# Side-chain chemistry at a loop-rich site on 3-keto-5-aminohexanoate cleavage enzyme

A surface made largely of loops poses a mixed chemical problem. At this site on 3-keto-5-aminohexanoate cleavage enzyme, aromatic rings and small residues lie among arginines and backbone polar groups, and a binder must cover them while repaying the cost of any water it displaces. The binder here is a 69-residue minibinder that presents two helices to the site. No design was made or assayed, so every structure and outcome is a computed prediction.

Target sequence: MTAPKPDAARHERQAPLAGERQPTATPASTSAWSGNPLIVTVAPNGAYKQPRDHAALPITADALAATARACLDAGAAMLHMHIRDAQGRHSLDLQGYRAAIHRVRQAVGQALVLQITSEAAGIYRAAAQIALVEALRPEAVSVGLREFDQPEIGEAGLQRFFTGLARQRTLTQIILYDLADLRRWQDLRARAVVPQAPWSLLFVLGRYSAGQTSSPRDLLPFVTAHEGPEPWAVCAFGATENSCIAAAAALGGHARVGFENNLLCKDGSIAPDNAALVRQAVQVAQALGRPLATADDIRQWR

Starting binder sequence: MSEEYSYFFESAFDEFARYYENGMGLEEILEQFSERVRFFRDWLGEGADPEELERYERRFMERFRRFVQ

Backbone model:
């Protein structure tokens, strides 16, 4: 069973009585963002990049922990983490995840939600991805819908997997790359293959575009077609990352930034570290008057 | 043939077909495919079989050329 979202019972406020006039409300009582602070997630490493791509790319558990600390201090509420093996290669190793999570917790305590990847990277089959997630029982996980939606798993297997996540109250974010993925998710939800739970979505922009670049316009098909209750975030490939997450933030969505998808600041310069990209997302929130979410705000979704 | 090689190259084909359908040019696709094969070779490490990799690369290229025609 998943925890319900916090109710915004303030809409039940009694209308002013006829003999009384309400003065102009203060900004806090009329905020468009009430109950919806911006979640800033940092995705600092990914499966593919190497230290030669950027010297500040965190490969080891120690580097990841230091990066997590810096990004927390910069305003992140969630860390989307990959782990690497001793040779720096993408890994879904159970003990590797346990060690990395432990090390990151030493640096940040409970101040970040720790979301693991389950990414296949053309190496791990869906059964292995499922086995890792079920054995690790993480606080949070990302799930590439197209990677798990495989014939050898089948819809019965998907149902068992998602039901397990819902029962464990794992914070689960579904990764969607295009409108077809979104329509597939909606179909699975409508037919109860994926049960009712507080799922969240990630719209990935620019993965398949020429040059692996993104445009804020790439968000429009997703937002137009998304009619479900799931909160959603955006990540975007390339130098337009900040523009894309700014569009997402303005539309009530959330932001993921980091070296997994982009090494460049909004001005086209190479970002010195992941925290620089987090600070850009925080500046977007400030421009919108939208407060930042904490890790505990995310955990209330459970 | 190794299940690891078959799985990797089938996954790559599905991904790069989506690149093509979304308008990425063939030259850029082939460059990105070369990078993806390098990633796989590095992941295999000392277990990489260069002749097997070349065989799968040739099959991929033949299949992809037919796909884009």
């Amino acid at each position: 069973m998943t925890a319900p979202k916090p109710d915004a019972a303030r809409h039940e406020r009694q209308a002013p009585l006829a003999g009384e006039r309400q003065p102009t409300a203060t900004p806090a009582s009329t905020s468009a963002w009430s109950g919806n602070p911006l979640i800033v997630t940092v995705a600092p490493n990914g499966a593919y990049k190497q230290p030669r791509d950027h010297a500040a790319l965190p490969i080891t558990a120690d580097a990841l922990a230091a990066t997590a600390r810096a990004c927390l201090d910069a305003g992140a509420a969630m860390l989307h983490m990959h782990i690497r093996d001793a040779q720096g290669r993408h890994s879904l190793d159970l003990q590797g995840y346990r060690a990395a999570i432990h090390r990151v917790r030493q640096a940040v305590g409970q101040a970040l939600v720790l979301q693991i990847t389950s990414e296949a990277a053309g190496i791990y089959r869906a059964a292995a991805q499922i086995a890792l997630v079920e054995a690790l029982r993480p606080e949070a996980v990302s799930v590439g819908l197209r990677e798990f939606d495989q014939p050898e798993i089948g819809e019965a297997g998907l149902q068992r997997f998602f039901t397990g996540l819902a029962r464990q109250r794992t914070l689960t974010q579904i990764i969607l790359y295009d409108l077809a993925d979104l329509r597939r998710w909606q179909d699975l939800r409508a037919r109860a293959v994926v049960p009712q739970a507080p799922w969240s979505l990630l719209f990935v922009l620019g993965r398949y575009s020429a040059g692996q670049t993104s445009s804020p316009r790439d968000l429009l098909p997703f937002v137009t077609a998304h009619e479900g209750p799931e909160p959603w975030a955006v990540c975007a490939f390339g130098a337009t990352e900040n523009s894309c997450i700014a569009a997402a933030a303005a539309l009530g969505g959330h932001a993921r930034v980091g070296f997994e998808n982009n090494l460049l600041c909004k001005d086209g310069s190479i970002a010195p570290d992941n925290a620089a990209l987090v600070r850009q997302a925080v500046q977007v929130a400030q421009a919108l008057g939208r407060p930042l979410a904490t890790a505990d705000d995310i955990r209330q979704w459970r | 043939m190794s299940e690891e090689y078959s799985y990797f190259f089938e996954s790559a084909f599905d991904e790069f077909a989506r690149y093509y359908e979304n308008g990425m040019g063939l030259e850029e696709i082939l460059e990105q495919f070369s990078e993806r094969v390098r990633f796989f070779r590095d992941w295999l490490g000392e277990g990489a079989d260069p002749e097997e990799l070349e065989r799968y690369e040739r099959r991929f290229m033949e299949r992809f050329r037919r796909f884009v025609q």

Each trial alters the parent sequence, meaning the best design up to that point.

## 1. Y7→F

In simulations of the complex, the Y7→F variant is predicted to bind more favorably than the parent sequence. On the binder's first helix, Y7 lies against target G122, I123, Y124 and R125 and hydrogen-bonds to the Y124 backbone. Phenylalanine gives up that bond but keeps all these neighbors, suggesting that the hydroxyl does not repay the cost of leaving water. F7 is carried forward.

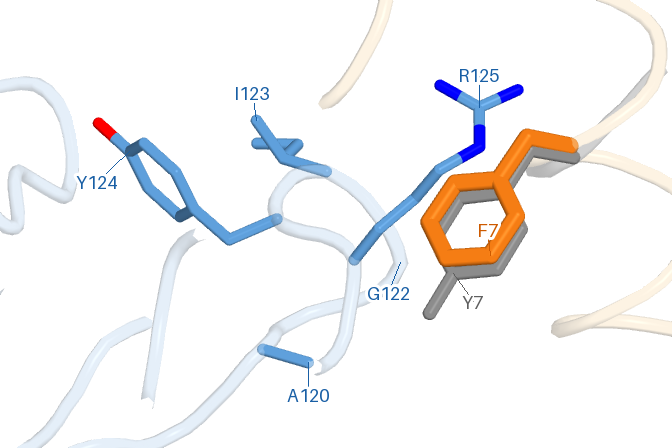
Y7→F beside target G122, I123, Y124 and R125, with the old side chain gray, the new one orange and target residues blue. Throughout, dashed lines are the polar contacts of just the one model drawn; a bond that most other predictions lack is treated as absent in the text.

## 2. F8→V and R38→K

Together, F8→V and R38→K are expected to weaken the complex. On the first helix, F8 rests on target G122, whereas the shorter valine only grazes G122 and I123. On the second, R38 sits near the like-charged target R52, while lysine finds no steady partner. Binder F7 and W43 also lose contacts, hinting at a wider loosening that cannot be assigned to either change alone. The parent sequence stands.

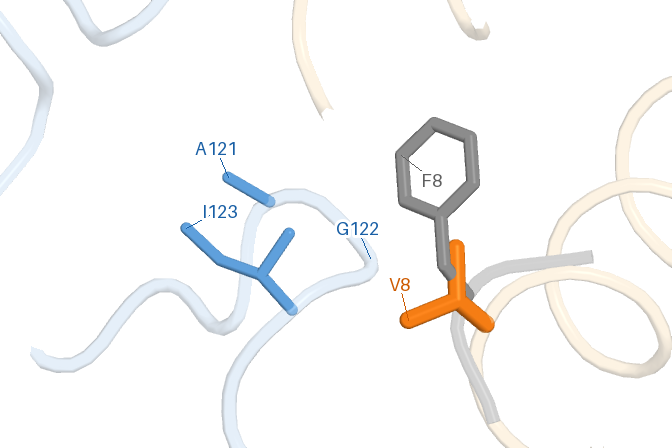
F8→V beside target A121, G122 and I123.

## 3. F39→Q

The predicted binding of F39→Q is far worse than that of the parent sequence. F39, on the second helix, nestles among target Y48, H90, A121 and I123; with glutamine, the binder cannot be placed reliably. A flexible amide is probably a poor substitute for a nonpolar ring in these surroundings. F39 stays.

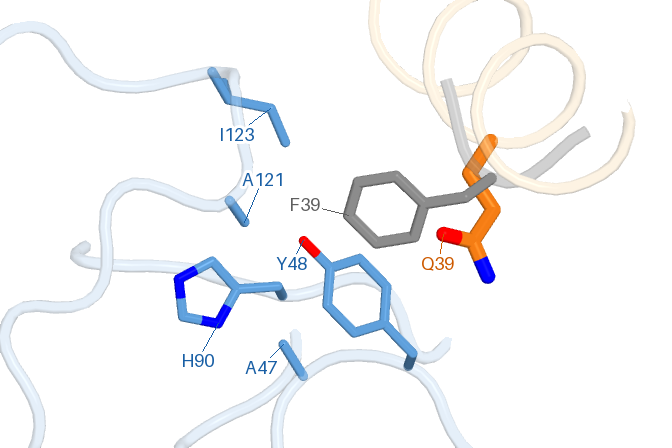
F39→Q among target A47, Y48, H90, A121 and I123.

## 4. W43→N

W43→N is predicted to reduce affinity. Late in the second helix, W43 covers target R89 and I123 and hydrogen-bonds to the H90 backbone. Asparagine retains a backbone hydrogen bond with R89 and contact with I123, but loses the R89 packing and the H90 bond, and binder N22 leaves target Y208. The indole's broad face probably supplies what the small amide lacks. W43 is retained.

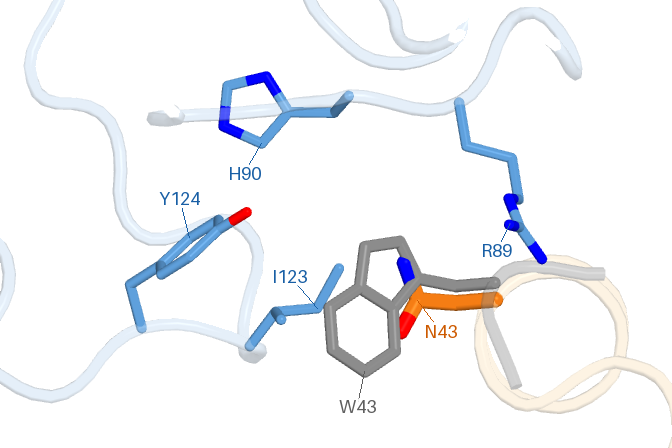
W43→N beside target R89, H90, I123 and Y124.

## 5. F7→D and W43→M

With F7→D and W43→M, the binder is modelled to hold the target far more loosely. No dependable arrangement emerges to replace the contacts of F7 with target G122 through R125, or of W43 with R89, H90 and I123. Trading two rings for a carboxylate and a flexible chain plausibly strips cover from both sides of I123, though their separate costs are unknown. Neither change is kept.

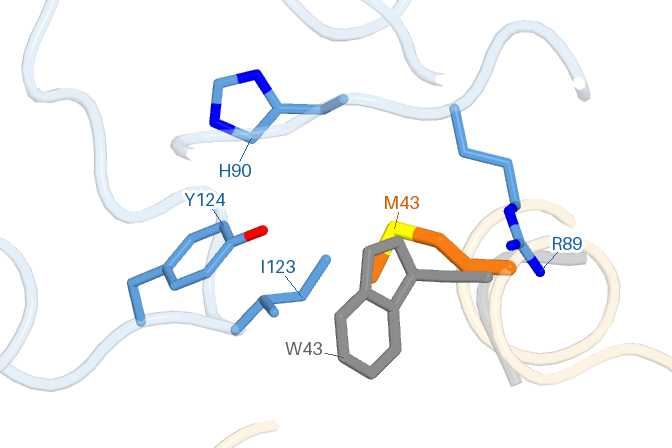
W43→M, with the variant laid onto the earlier design's pose, beside target R89, H90, I123 and Y124.

## 6. E15→K and F39→Y

The calculations point to a large predicted affinity loss for E15→K with F39→Y. In the parent sequence, E15 on the first helix forms a salt bridge with target R207 and touches Y208; the variant's position on the target is uncertain. Lysine could repel R207, and a hydroxyl could crowd the space around F39, but the trial cannot separate these explanations. Both changes are dropped.

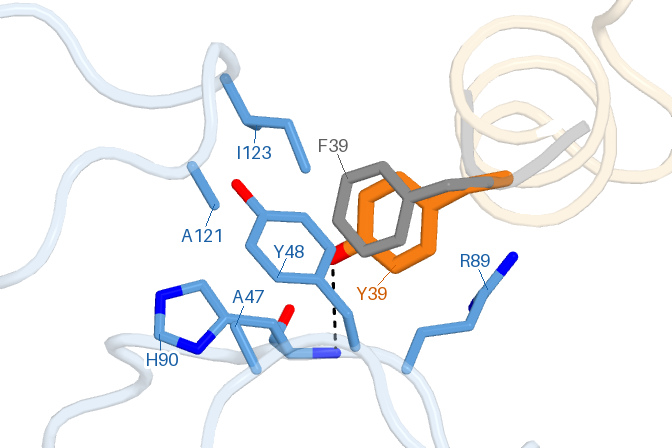
F39→Y among target A47, Y48, R89, H90, A121 and I123.

## 7. F8→W

In simulation, F8→W is predicted to bind far less favorably than the parent sequence. Both rings lie against target G122, so the contacts do not explain the loss. The larger indole may be hard to accommodate so near the target backbone. F8 remains.

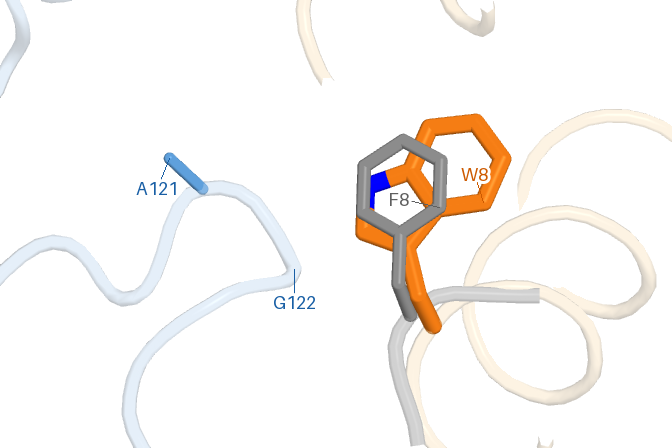
F8→W beside target A121 and G122.

## 8. F7→I and E28→L

F7→I with E28→L is expected to weaken the complex greatly. Of the target residues that F7 touches, isoleucine keeps only R125. On the second helix, leucine replaces the hydrogen bond from E28 to the target G211 backbone with packing against S209 and A210.

The binder also shifts, breaking the salt bridge between its E15 and target R207, while its Y19 exchanges a hydrogen bond with Q212 for one with R146. A branched chain may cover the loop less well than a flat ring, although leucine could also drive the movement. The parent sequence is unchanged.

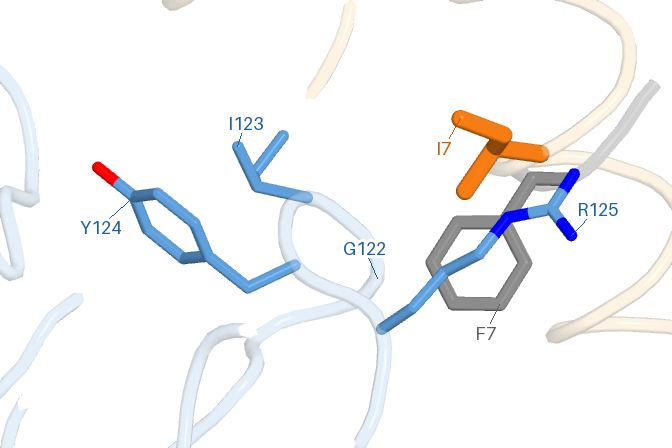
F7→I beside target G122, I123, Y124 and R125.

## 9. R38→Q

The computed binding of R38→Q is about equivalent to that of the parent sequence. Glutamine removes the positive charge near target R52 and makes no lasting contact of its own. Any repulsion there seems mild, perhaps because water screens it. R38 is kept.

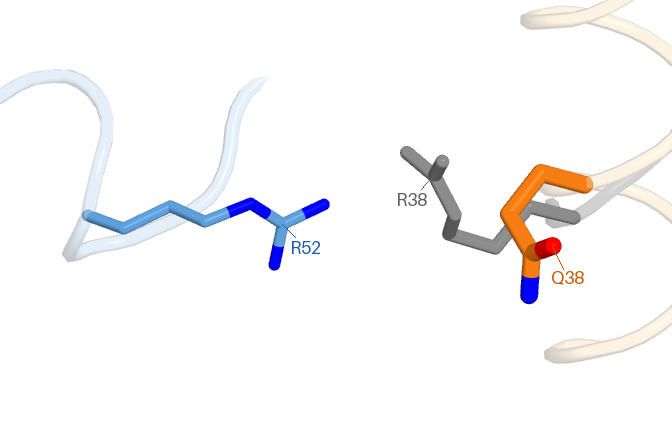
R38→Q near target R52.

## 10. R18→K and R36→Q

The pair R18→K and R36→Q is predicted to lower affinity. R18, on the first helix, leans on target R146 and Y208; lysine loses this packing yet remains near the positive R146. R36, on the second helix, touches target Y48 and lies near R207, while glutamine engages neither. These arginines may offer useful surface despite their charge, though neither is tested alone. Both stay.

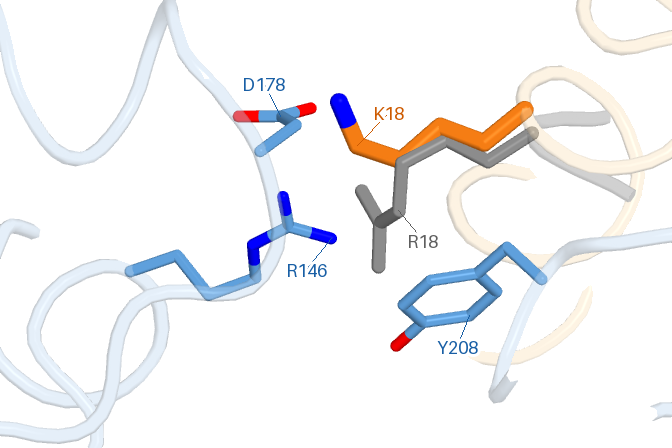
R18→K beside target R146, D178 and Y208.

## 11. Y19→F and Q32→F

With Y19→F and Q32→F, the binder is modelled to hold the target more tightly. On the first helix, F19 stays against target Y208 but gives up the tyrosine's contact with R207 and hydrogen bond to Q212. On the second, F32 settles against Q212, which Q32 only brushes. Nonpolar cover may suit Q212 better than the hydrogen bond does, but the gain belongs to the pair. Both enter the parent sequence.

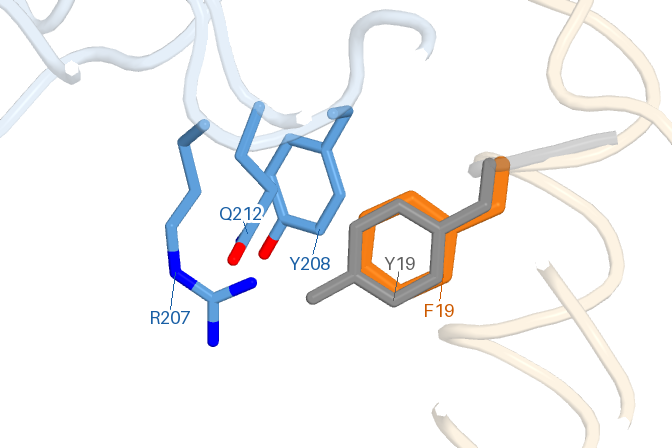
Y19→F beside target R207, Y208 and Q212.

## 12. E28→D and R38→A

The calculations suggest little effect on predicted affinity from E28→D with R38→A. Aspartate, shorter by one methylene, loses the hydrogen bond to the target G211 backbone, and alanine removes the charge near target R52. Neither makes steady contact. Unless the effects cancel, both positions appear to contribute little. The parent sequence stands.

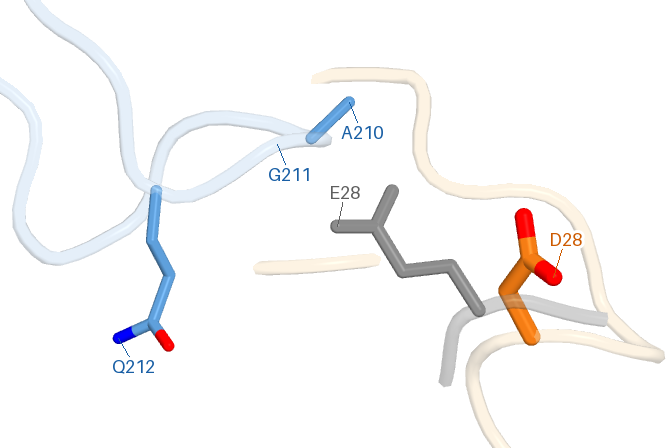
E28→D beside target A210, G211 and Q212.

## 13. R18→Y and F19→A

In simulations, the variant carrying R18→Y and F19→A is predicted to bind more favorably than the parent sequence. Y18 keeps the arginine's packing with target R146 and Y208, removes the like charge, and both touches and hydrogen-bonds to D178. A19 still reaches Y208. Binder M24, in the connecting loop, moves from target A210 to Y208 and S209, while W43 loses its bond to H90.

A neutral ring with a hydrogen-bond donor plausibly suits the neighboring arginine and aspartate, and alanine may give it room. Their contributions are not separated, and both are carried forward.

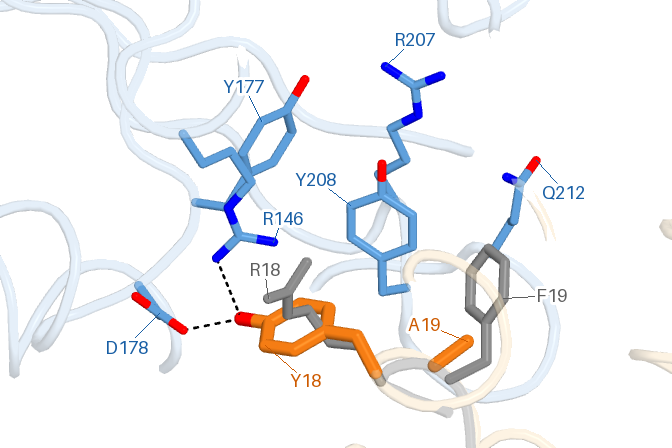
R18→Y and F19→A among target R146, Y177, D178, R207, Y208 and Q212.

## 14. F40→W and D42→E

F40→W with D42→E is expected to weaken the complex. On the second helix, F40 rests against target I123, whereas tryptophan only skims A121, G122 and I123. Residue 42 keeps its backbone hydrogen bond with target R89. Binder F39 loses contact with A121, although F8, E15 and W43 gain contacts. The bulkier ring may disturb the local fit, but glutamate's part is unresolved. Neither is adopted.

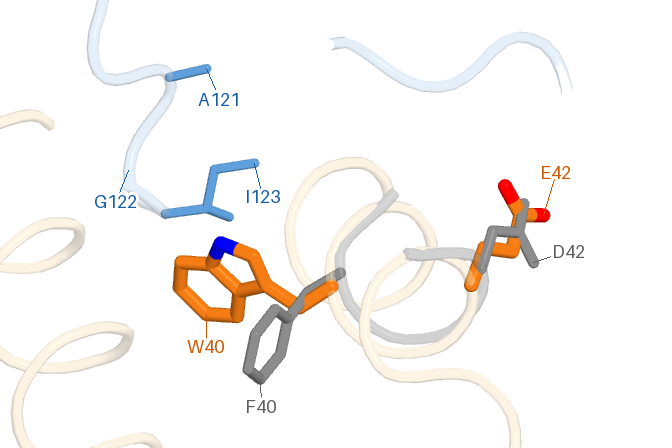
F40→W and D42→E, with target A121, G122 and I123.

## 15. F8→V and E28→S

The predicted binding of F8→V with E28→S is about equal to that of the parent sequence. Valine touches target I123 in place of G122, and serine loses contact with G211. Binder F7 and M24 shed some contacts, while E15, M24 and R36 gain others, perhaps in compensation. The loss seen with valine in trial 2 therefore appears to depend on context. The parent sequence is retained.

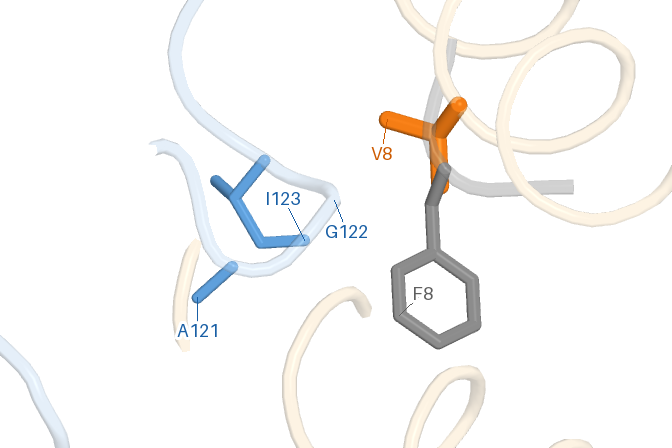
F8→V beside target A121, G122 and I123.

## What the target wants from a binder

The best design overall comes from trial 13 and differs from the start by Y7→F, R18→Y, Y19→A and Q32→F. Its interface is modelled with confidence, and its predicted binding is far better than that of the starting design.

Final binder sequence: MSEEYSFFFESAFDEFAYAYENGMGLEEILEFFSERVRFFRDWLGEGADPEELERYERRFMERFRRFVQ

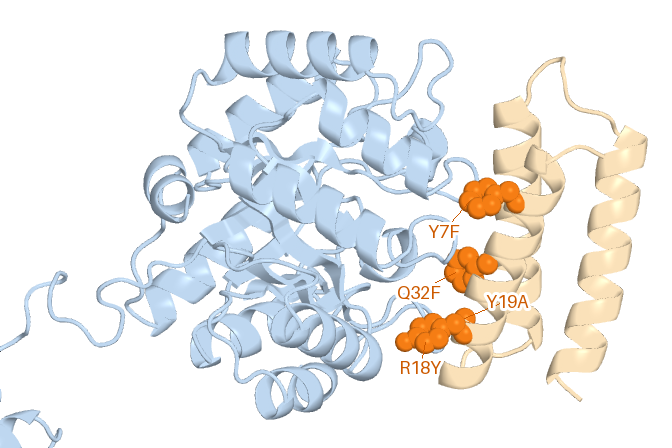
The final complex, with the target pale blue, the binder pale orange and side chains that differ from the start as orange spheres.

The predictions favor aromatic cover around target I123, with phenylalanine at binder positions 7 and 39 and tryptophan at 43, supported by F8 and F40. Around target R146, D178 and Y208, they favor a hydrogen-bonding tyrosine at 18 paired with a small alanine at 19. F32 against target Q212 is also favored, on the evidence of a paired change. Binder E15 and R36 are reasonable to keep, although the final model lacks the salt bridge from E15 to R207. Position 38 appears tolerant, and 28 accepts shorter polar residues in the combinations tried.

The predictions argue against polar amides at 39 or 43 and tryptophan at 8. Less certainly, because they come in pairs, they disfavor aspartate or isoleucine at 7, lysine at 15 or 18, tyrosine at 39 and tryptophan at 40.